An arginine stands out on this surface: a long, positively charged side chain on a helix, beside strands lined mostly with nonpolar residues. It belongs to holo-[acyl-carrier-protein] synthase from Actinomycetota, the enzyme that attaches the phosphopantetheine arm to acyl carrier protein. The binder is a nanobody, and both chains are numbered sequentially from their first residue as shown.

Target sequence: MTPGWPELPAAGRLFGLGIDVIAAERIGRLLERQPAACERLFSAQERAYCDGFAAPYPHYAARFAAKEAVGKALGIGIIGFVWRDIEVLSGGKPLVALHGGVADVARRLGVTRVELSLSHTAGMAYAVAAALKEDADV

Starting design: QVQLVESGGGLVQVGGSLRLSCVVSGSIPDSNTMGWYRQAPGKRREMVADINYDGDTYYAGSVKGRFTISRDNAKKTSYLQMNNVKPEDTGVYYCRLLGLYSYWGQGTQVTVSS

Here is the predicted structure of the unmutated complex.
Amino acid sequence: MTPGWPELPAAGRLFGLGIDVIAAERIGRLLERQPAACERLFSAQERAYCDGFAAPYPHYAARFAAKEAVGKALGIGIIGFVWRDIEVLSGGKPLVALHGGVADVARRLGVTRVELSLSHTAGMAYAVAAALKEDADV
Amino acid sequence: QVQLVESGGGLVQVGGSLRLSCVVSGSIPDSNTMGWYRQAPGKRREMVADINYDGDTYYAGSVKGRFTISRDNAKKTSYLQMNNVKPEDTGVYYCRLLGLYSYWGQGTQVTVSS
Repeated sequence: MTPGWPELPAAGRLFGLGIDVIAAERIGRLLERQPAACERLFSAQERAYCDGFAAPYPHYAARFAAKEAVGKALGIGIIGFVWRDIEVLSGGKPLVALHGGVADVARRLGVTRVELSLSHTAGMAYAVAAALKEDADV
Repeated sequence: QVQLVESGGGLVQVGGSLRLSCVVSGSIPDSNTMGWYRQAPGKRREMVADINYDGDTYYAGSVKGRFTISRDNAKKTSYLQMNNVKPEDTGVYYCRLLGLYSYWGQGTQVTVSS
């Protein structure tokens, strides 16, 4: 039994993989110094989720790392993408929704799934993203 | 190909009820959010209701208490029960499936008459 492991699809091809690690304190300093950055980087849903915790900064850091990891998995450079175009949806398993220009790029690349795993411990947030594509014969 | 087909729209009297349905065909992600949006002439499309795969719901303030969203995962269908409708509920209602991407139906007209 492989408890707690992300479930990967039986079919499809790995297109790209991304990982990011960031200190929650770094995100906390950013948001305190630049409150407007919070709205620029995070959707209203992401902010509402994170602000529901007594210590919101680790959760913000995980979402920031997730956006970085997803961008890397898609092969998108940091310059030119809108951060809120990569949205982490709350729920049991974290899900990725893509919007705007990022969604357009991902569609052209044939990406059909993005698997995301998040963790935070000891002041650090971790995100791993796997972008998957399937053959276009459906 | 993911396709969404809305049905159940039409003319309804003020204070009346109407039930919209949206059937999703094609391959969809295991986890997703289904929703209903509406657009009145000359206005932006606005969220009406969302329901995630686990059954959690969200409603716009203007419809809370009057509209109910539900889903049947086996039938890949979402429902919007519209009760006590008002003239401001008039518009084109769109079904949405949100997974990695957003998918939209073609819309169904709802017209509330006095």

That arginine is the target's R107. It shares a helical patch with A103 and A106, while Q45 sits on another helix. The neighboring strands supply L89, the run from L95 to H99, and the run from V111 to V114; S90 and G91 lie in a loop.

The starting nanobody meets this surface mainly through its CDR3 loop. Binder L98 rests against target L89. Binder L100 nestles among V96, L98, V111, T112, R113 and V114, and its backbone hydrogen-bonds with the backbone of target L98. Binder Y101 lies on A103, A106 and R107, and its side chain hydrogen-bonds to the backbone of A106, R107 and V111. The backbone of binder S102 hydrogen-bonds to R107, and S31 in CDR1 rests on L95.

Both the structures and the verdicts below come from computer models of the complex, not from experiments.

## Trial 1: positions 99 and 100

What follows from G to M at position 99 together with L to N at position 100, both in CDR3?

The pair makes a far poorer predicted binder, so the starting design remains the running best. G99 only brushed target V96 and A97, but L100 filled a largely nonpolar site; with both changes the model finds no placement it trusts. Asparagine's polarity probably suits that site badly, though the methionine beside it may share the blame.

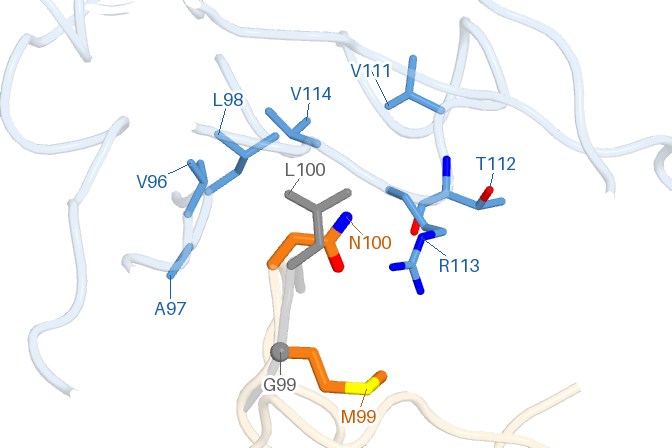
Close-up of L to N at position 100 and G to M at position 99, laid onto the earlier design's pose, with old side chains gray, new ones orange and target residues including V96, L98, V111 and V114 blue. In every panel, a dashed line is a polar contact in that particular model; the text follows the consensus of the predictions, so the two can differ.

## Trial 2: positions 98 and 100

Can CDR3 take L to E at position 98 and L to F at position 100 at once?

This is a far poorer predicted binder, and the running best is unchanged. The old leucines rested on target L89 and on the V96 to V114 surface; the altered loop has no reliable modeled position. A negative charge facing nonpolar L89 is a likely problem, but the trial cannot separate it from the effect of phenylalanine.

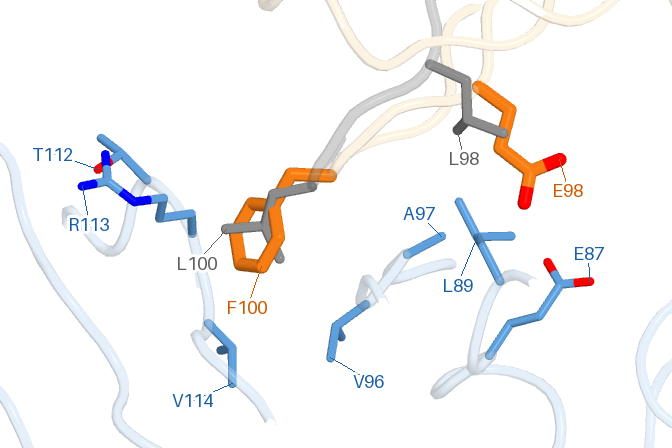
Close-up of L to F at position 100 and L to E at position 98, with target residues including L89, V96, R113 and V114.

## Trial 3: positions 31 and 101

How does the design fare with S to G at position 31 in CDR1 and Y to W at position 101 in CDR3?

It becomes a far poorer predicted binder and is not carried forward. S31 had rested on target L95, and Y101 had covered A103, A106 and R107 while hydrogen-bonding to nearby backbone. Neither replacement has a dependable modeled contact. Tryptophan keeps an aromatic ring but lacks tyrosine's hydroxyl, which may matter here; the loss of the serine side chain is a second possible cause.

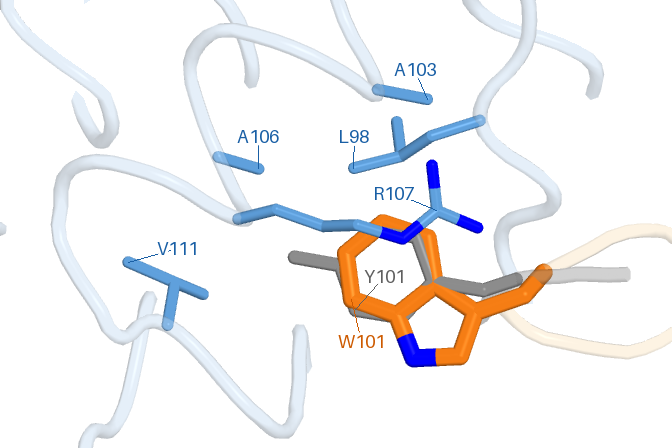
Close-up of Y to W at position 101, with target residues L98, A103, A106, R107 and V111.

## Trial 4: positions 98 and 100

Suppose both CDR3 leucines become aromatic: L to F at position 98 and L to W at position 100. Does the larger surface help?

No: the result is a far poorer predicted binder, and the starting design stays in place. The leucines' contacts, with L89 on one side and the V96 to V114 surface on the other, give way to a pose the model cannot settle. The new rings may simply be too large for the spaces the leucines occupied, though the trial does not show which one matters more.

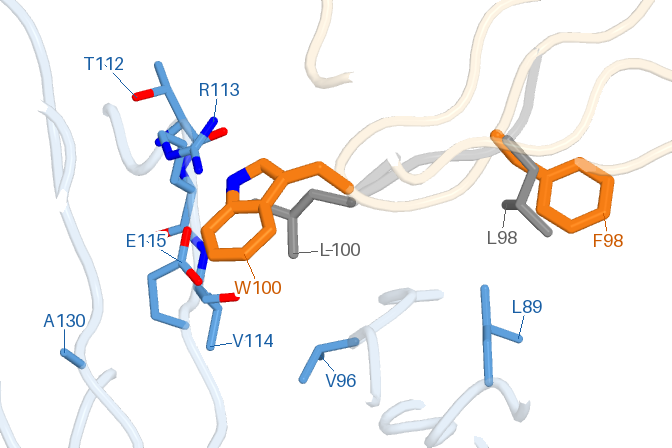
Close-up of L to W at position 100 and L to F at position 98, laid onto the earlier design's pose, with target residues including L89, V96, R113 and V114.

## Trial 5: positions 100 and 101

What if the aromatic residue moves one step along the loop, with L to Y at position 100 and Y to T at position 101?

The outcome is a far poorer predicted binder, so nothing is carried forward. Position 100 had placed a compact nonpolar side chain among V96, L98 and the V111 to V114 strand, while Y101 covered the helix around R107. The model offers no trustworthy replacement for either set of contacts. The likely trouble is size, too large at 100 and too small at 101, but the two effects are not separated.

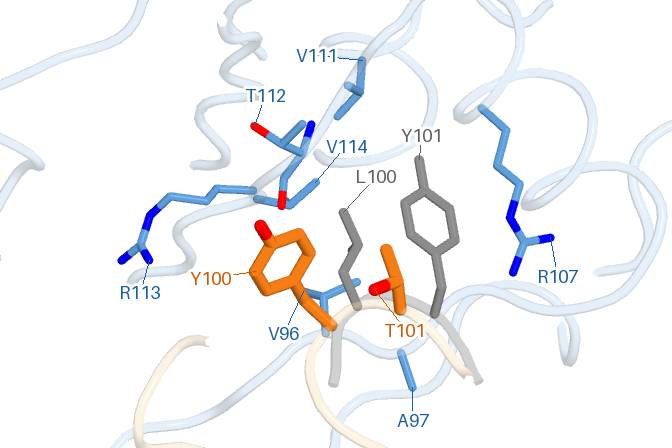
Close-up of L to Y at position 100 and Y to T at position 101, laid onto the earlier design's pose, with target residues including V96, R107, V111 and V114.

## Trial 6: positions 100 and 101

Would two nonpolar side chains do the job, with L to M at position 100 and Y to V at position 101?

They give a far poorer predicted binder, and the running best is still the starting design. Before, L100 sat in its strand-lined site and Y101 both covered the helix and hydrogen-bonded to the backbone of A106, R107 and V111. Afterward, no interface is modeled with confidence. Valine has neither a ring nor a hydroxyl, a plausible part of the loss, with methionine's share unknown.

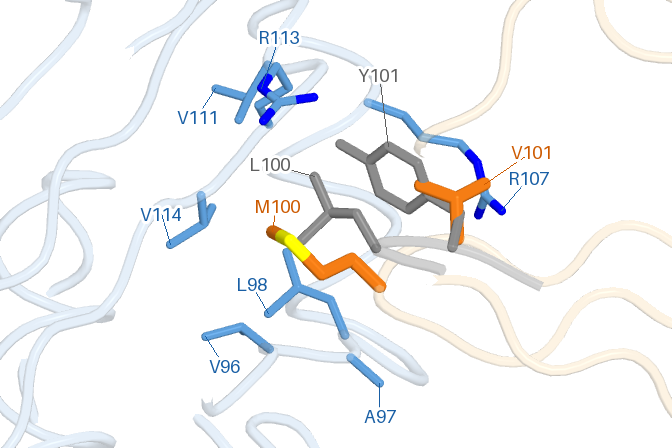
Close-up of L to M at position 100 and Y to V at position 101, laid onto the earlier design's pose, with target residues including V96, L98, R107 and V111.

## Trial 7: position 33

What does T to W at position 33, in CDR1, do to the design?

It is a better predicted binder and becomes the running best. T33 had no lasting contact with the target, whereas W33 lies against Q45, L89 and S90. Elsewhere, the side chain of binder D54 gains a hydrogen bond to the backbone of target G92. The broad aromatic side chain probably helps by covering a surface that threonine left open.

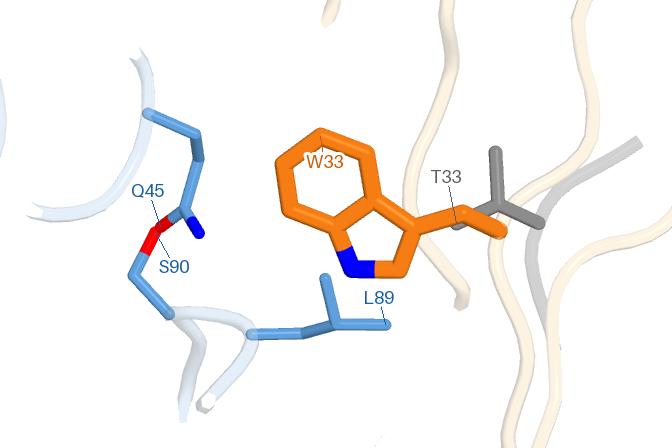
Close-up of T to W at position 33, with target residues Q45, L89 and S90.

## Trial 8: positions 31 and 100

With W33 in place, what do S to E at position 31 and L to G at position 100 do?

Together they make a far poorer predicted binder, so the W33 design is kept. S31 had touched L95, and L100 had filled the site formed by V96, L98 and V111 to V114. The changed design has no pose worth relying on. Glycine has no side chain to fill that site, which may explain much of the loss, but glutamate's role remains open.

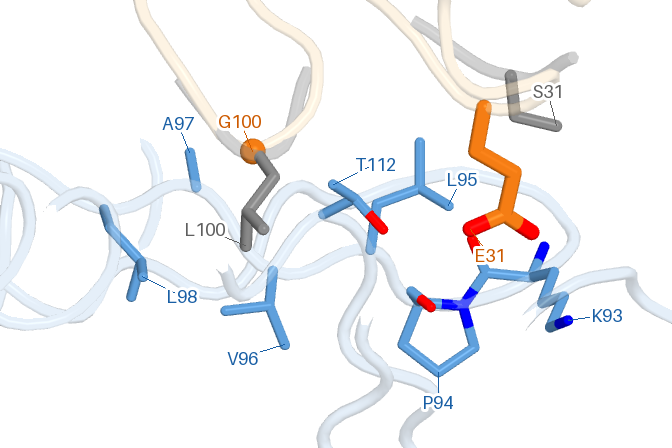
Close-up of L to G at position 100 and S to E at position 31, laid onto the earlier design's pose, with target residues including K93, L95, V96 and L98.

## Trial 9: positions 52 and 102

What comes of N to T at position 52 in CDR2 and S to E at position 102 in CDR3?

The pair is a better predicted binder and replaces the running best. Its contacts hardly announce this: N52 grazed S90 and G91, and T52 grazes only S90; S102 grazed H99 and R107, and E102 grazes only R107. The D54 hydrogen bond to G92 is even lost. Glutamate's negative charge near positive R107 may help, but neither change can claim the gain alone.

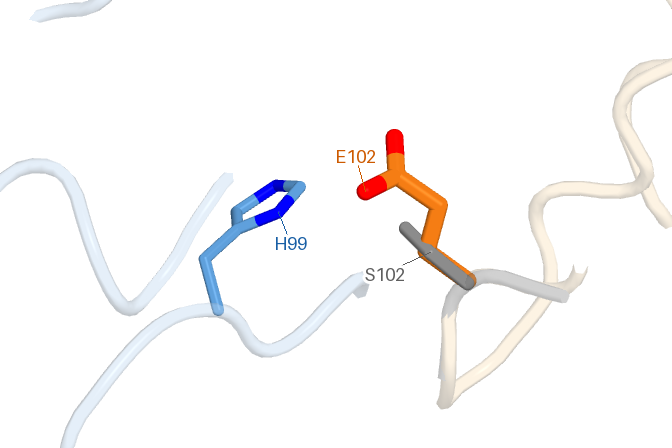
Close-up of S to E at position 102, with target residue H99.

## Trial 10: position 100

How does L to W at position 100 behave when it is the only change?

It is a far poorer predicted binder, and the running best stands. This time there is a pose to inspect. W100 keeps the backbone bond with L98, touches L95, R113 and V114, and hydrogen-bonds through its side chain to the backbone of V114, but it loses V96, L98, V111 and T112 as packing partners. P29 gains contact with L95, and S31 gains contact and a hydrogen bond at K93, while Y101 loses its bond to A106. Tryptophan is probably too bulky to take leucine's place, and the new contacts do not compensate.

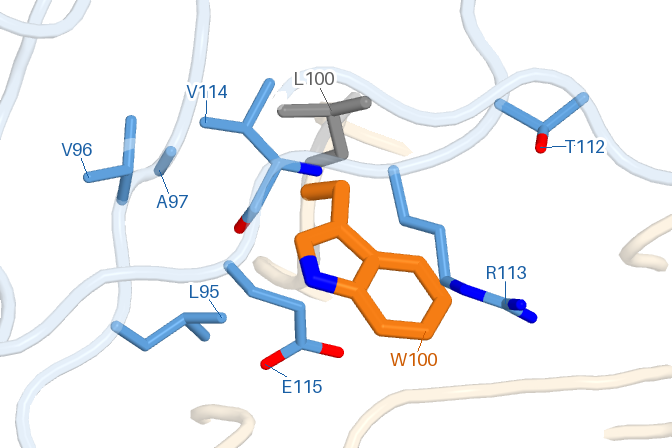
Close-up of L to W at position 100, with target residues including L95, V96, T112, R113 and V114.

## Trial 11: positions 27 and 98

What do S to H at position 27 in CDR1 and L to I at position 98 in CDR3 change?

They yield a better predicted binder, which becomes the running best. Yet position 27 has no steady target contact before or after, and position 98 rests on L89 and A97 in both versions. Isoleucine preserves leucine's nonpolar character and similar size, which fits the unchanged contacts. The listed contacts do not explain the improvement, nor which change brings it.

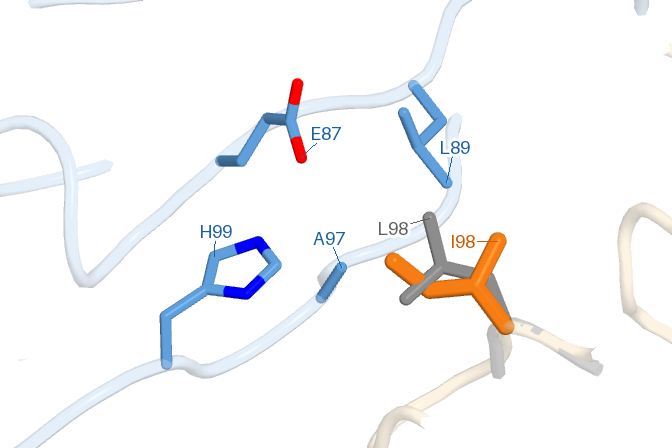
Close-up of L to I at position 98, with target residues E87, L89, A97 and H99.

## Trial 12: positions 56 and 100

Can D to W at position 56 in CDR2 be combined with L to S at position 100?

The combination is a far poorer predicted binder and is set aside. W56 does gain contact with G92, where D56 had only grazed G91. S100 keeps the backbone bond with L98 and adds a side-chain hydrogen bond to the backbone of V114, but of leucine's packing partners only R113 remains. Serine is probably too small and polar for this site, although W56 may also contribute.

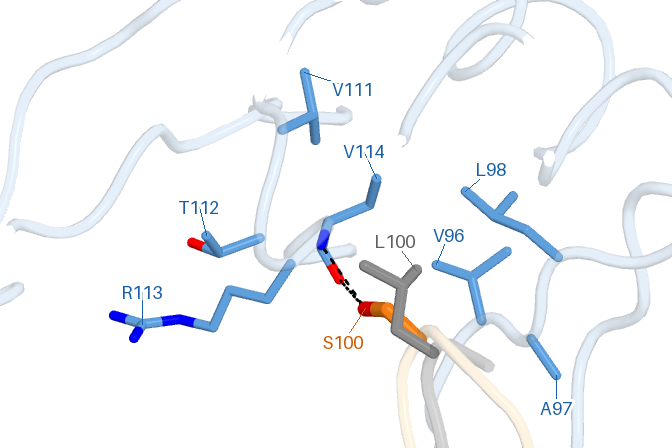
Close-up of L to S at position 100, with target residues including V96, L98, V111, R113 and V114.

## Trial 13: position 102

What if the charge near R107 is reversed, with E to R at position 102?

This single change gives a far poorer predicted binder, so E102 stays. Glutamate had only brushed H99 and R107, yet with arginine the model no longer commits to an interface. Two positive charges near each other, R102 and target R107, would tend to repel, a likely reason for the loss.

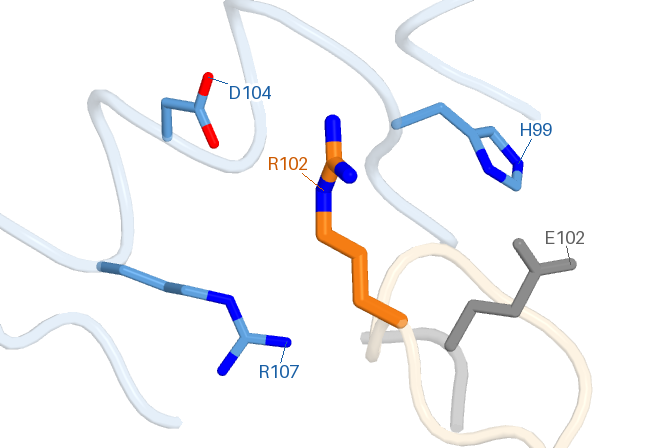
Close-up of E to R at position 102, laid onto the earlier design's pose, with target residues H99, D104 and R107.

## Trial 14: positions 52 and 99

Where do T to H at position 52 and G to K at position 99 lead?

They lead to a far poorer predicted binder, and the running best is retained. The contacts offer no explanation. Position 52 moves from grazing G91 to grazing L95, and position 99 still brushes V96 and A97. There are even new hydrogen bonds, from D50 to Q45 and from E102 to H99. Lysine does place a positive charge beside nonpolar residues, but its part in the result is uncertain.

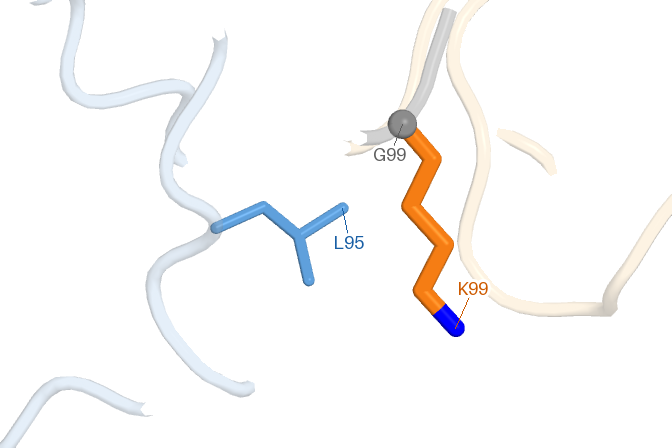
Close-up of G to K at position 99, with target residue L95.

## Trial 15: positions 32 and 102

How do N to F at position 32 in CDR1 and E to K at position 102 in CDR3 fare together?

They form a far poorer predicted binder, leaving the running best as it was. N32 had grazed L95, and E102 had grazed H99 and R107; neither new residue has a dependable modeled contact. Lysine, like arginine in Trial 13, puts a positive charge near R107, which may be unfavorable, but phenylalanine could also be responsible.

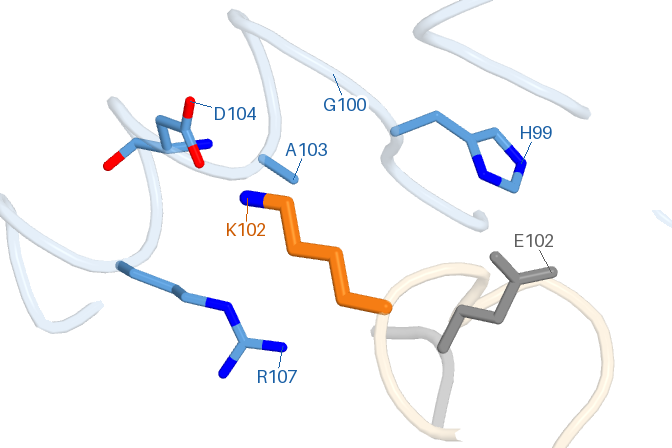
Close-up of E to K at position 102, laid onto the earlier design's pose, with target residues including H99, A103, D104 and R107.

## Trial 16: position 33

Is a smaller nonpolar side chain enough in CDR1, with W to V at position 33?

It is a far poorer predicted binder, and W33 is kept. Tryptophan had rested on Q45, L89 and S90; valine holds no steady contact with the target. Valine is probably too small to cover that patch, nonpolar though it is.

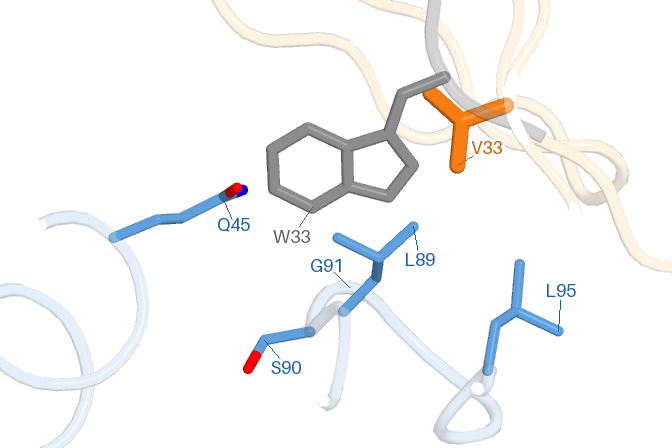
Close-up of W to V at position 33, with target residues including Q45, L89, S90 and L95.

## Trial 17: position 100

What does a negative charge do in the leucine site, with L to D at position 100?

Alone, it produces a far poorer predicted binder, and L100 remains. Leucine's contacts with V96, L98 and V111 to V114 are replaced by no pose the model can vouch for. A charged side chain is likely to be a poor match for such a largely nonpolar setting.

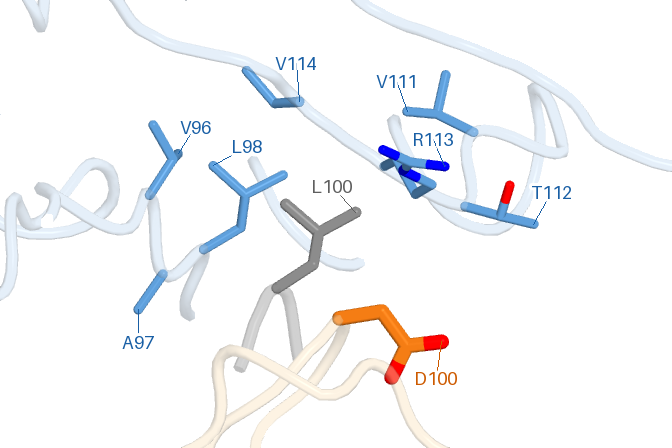
Close-up of L to D at position 100, laid onto the earlier design's pose, with target residues including V96, L98, V111 and V114.

## Trial 18: position 100

Could methionine, nonpolar and not much larger, stand in for leucine when L to M at position 100 is made alone?

It too is a far poorer predicted binder, so the running best keeps L100. M100 retains the backbone bond with L98 and rests on L98, V111, T112, R113 and V114, losing only V96. Methionine's longer shape may fit less well, but so small a change in contacts does not fully explain so large a drop.

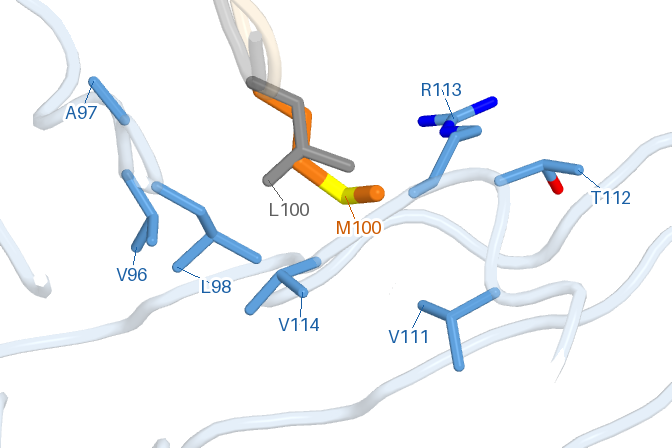
Close-up of L to M at position 100, with target residues including V96, L98, V111, T112 and V114.

## The design that remains

The overall best is the design from Trial 11, a far better predicted binder than the start. It carries H27, W33, T52, I98 and E102.

Final design: QVQLVESGGGLVQVGGSLRLSCVVSGHIPDSNWMGWYRQAPGKRREMVADITYDGDTYYAGSVKGRFTISRDNAKKTSYLQMNNVKPEDTGVYYCRLIGLYEYWGQGTQVTVSS

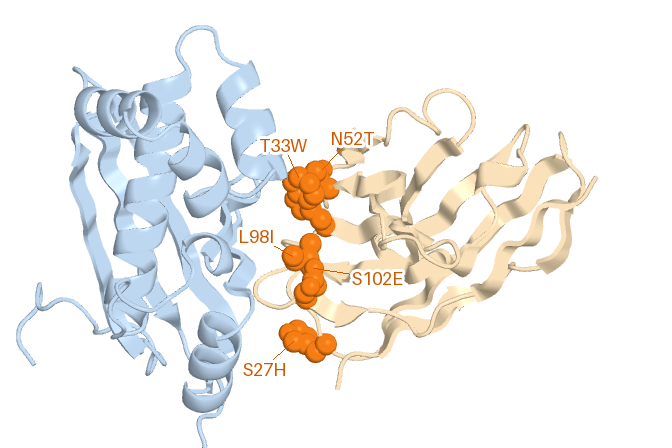
The whole final complex, with the target pale blue, the binder pale orange and the side chains that differ from the start shown as orange spheres.

## What this target wants from a binder

The predictions favor leucine at position 100 above all. Every substitute tried there, whether larger, smaller, polar or charged, is far poorer, and tryptophan, aspartate and methionine fail even as single changes. The site lined by V96, L98 and V111 to V114 seems to want a compact nonpolar side chain of just this shape.

At position 33, they favor a broad aromatic side chain over Q45, L89 and S90. Tryptophan improves on threonine, and cutting it back to valine is costly; both comparisons are single changes.

Position 101 is best left as tyrosine, which pairs a ring over A103, A106 and R107 with hydrogen bonds to the backbone. Tryptophan, threonine and valine all appear in far poorer designs, though always alongside another change.

Position 98 appears to suit a medium-sized nonpolar side chain against L89 and A97. Isoleucine appears in an improved pair, glutamate and phenylalanine in poor ones, so this lesson is less firm.

Near R107, at position 102, the advice is to avoid positive charge: arginine fails alone and lysine fails in company. Glutamate is the favored choice so far, though it arrived with T52. The evidence at positions 27, 31, 32, 52, 56 and 99 comes only from paired changes, and their separate effects remain open.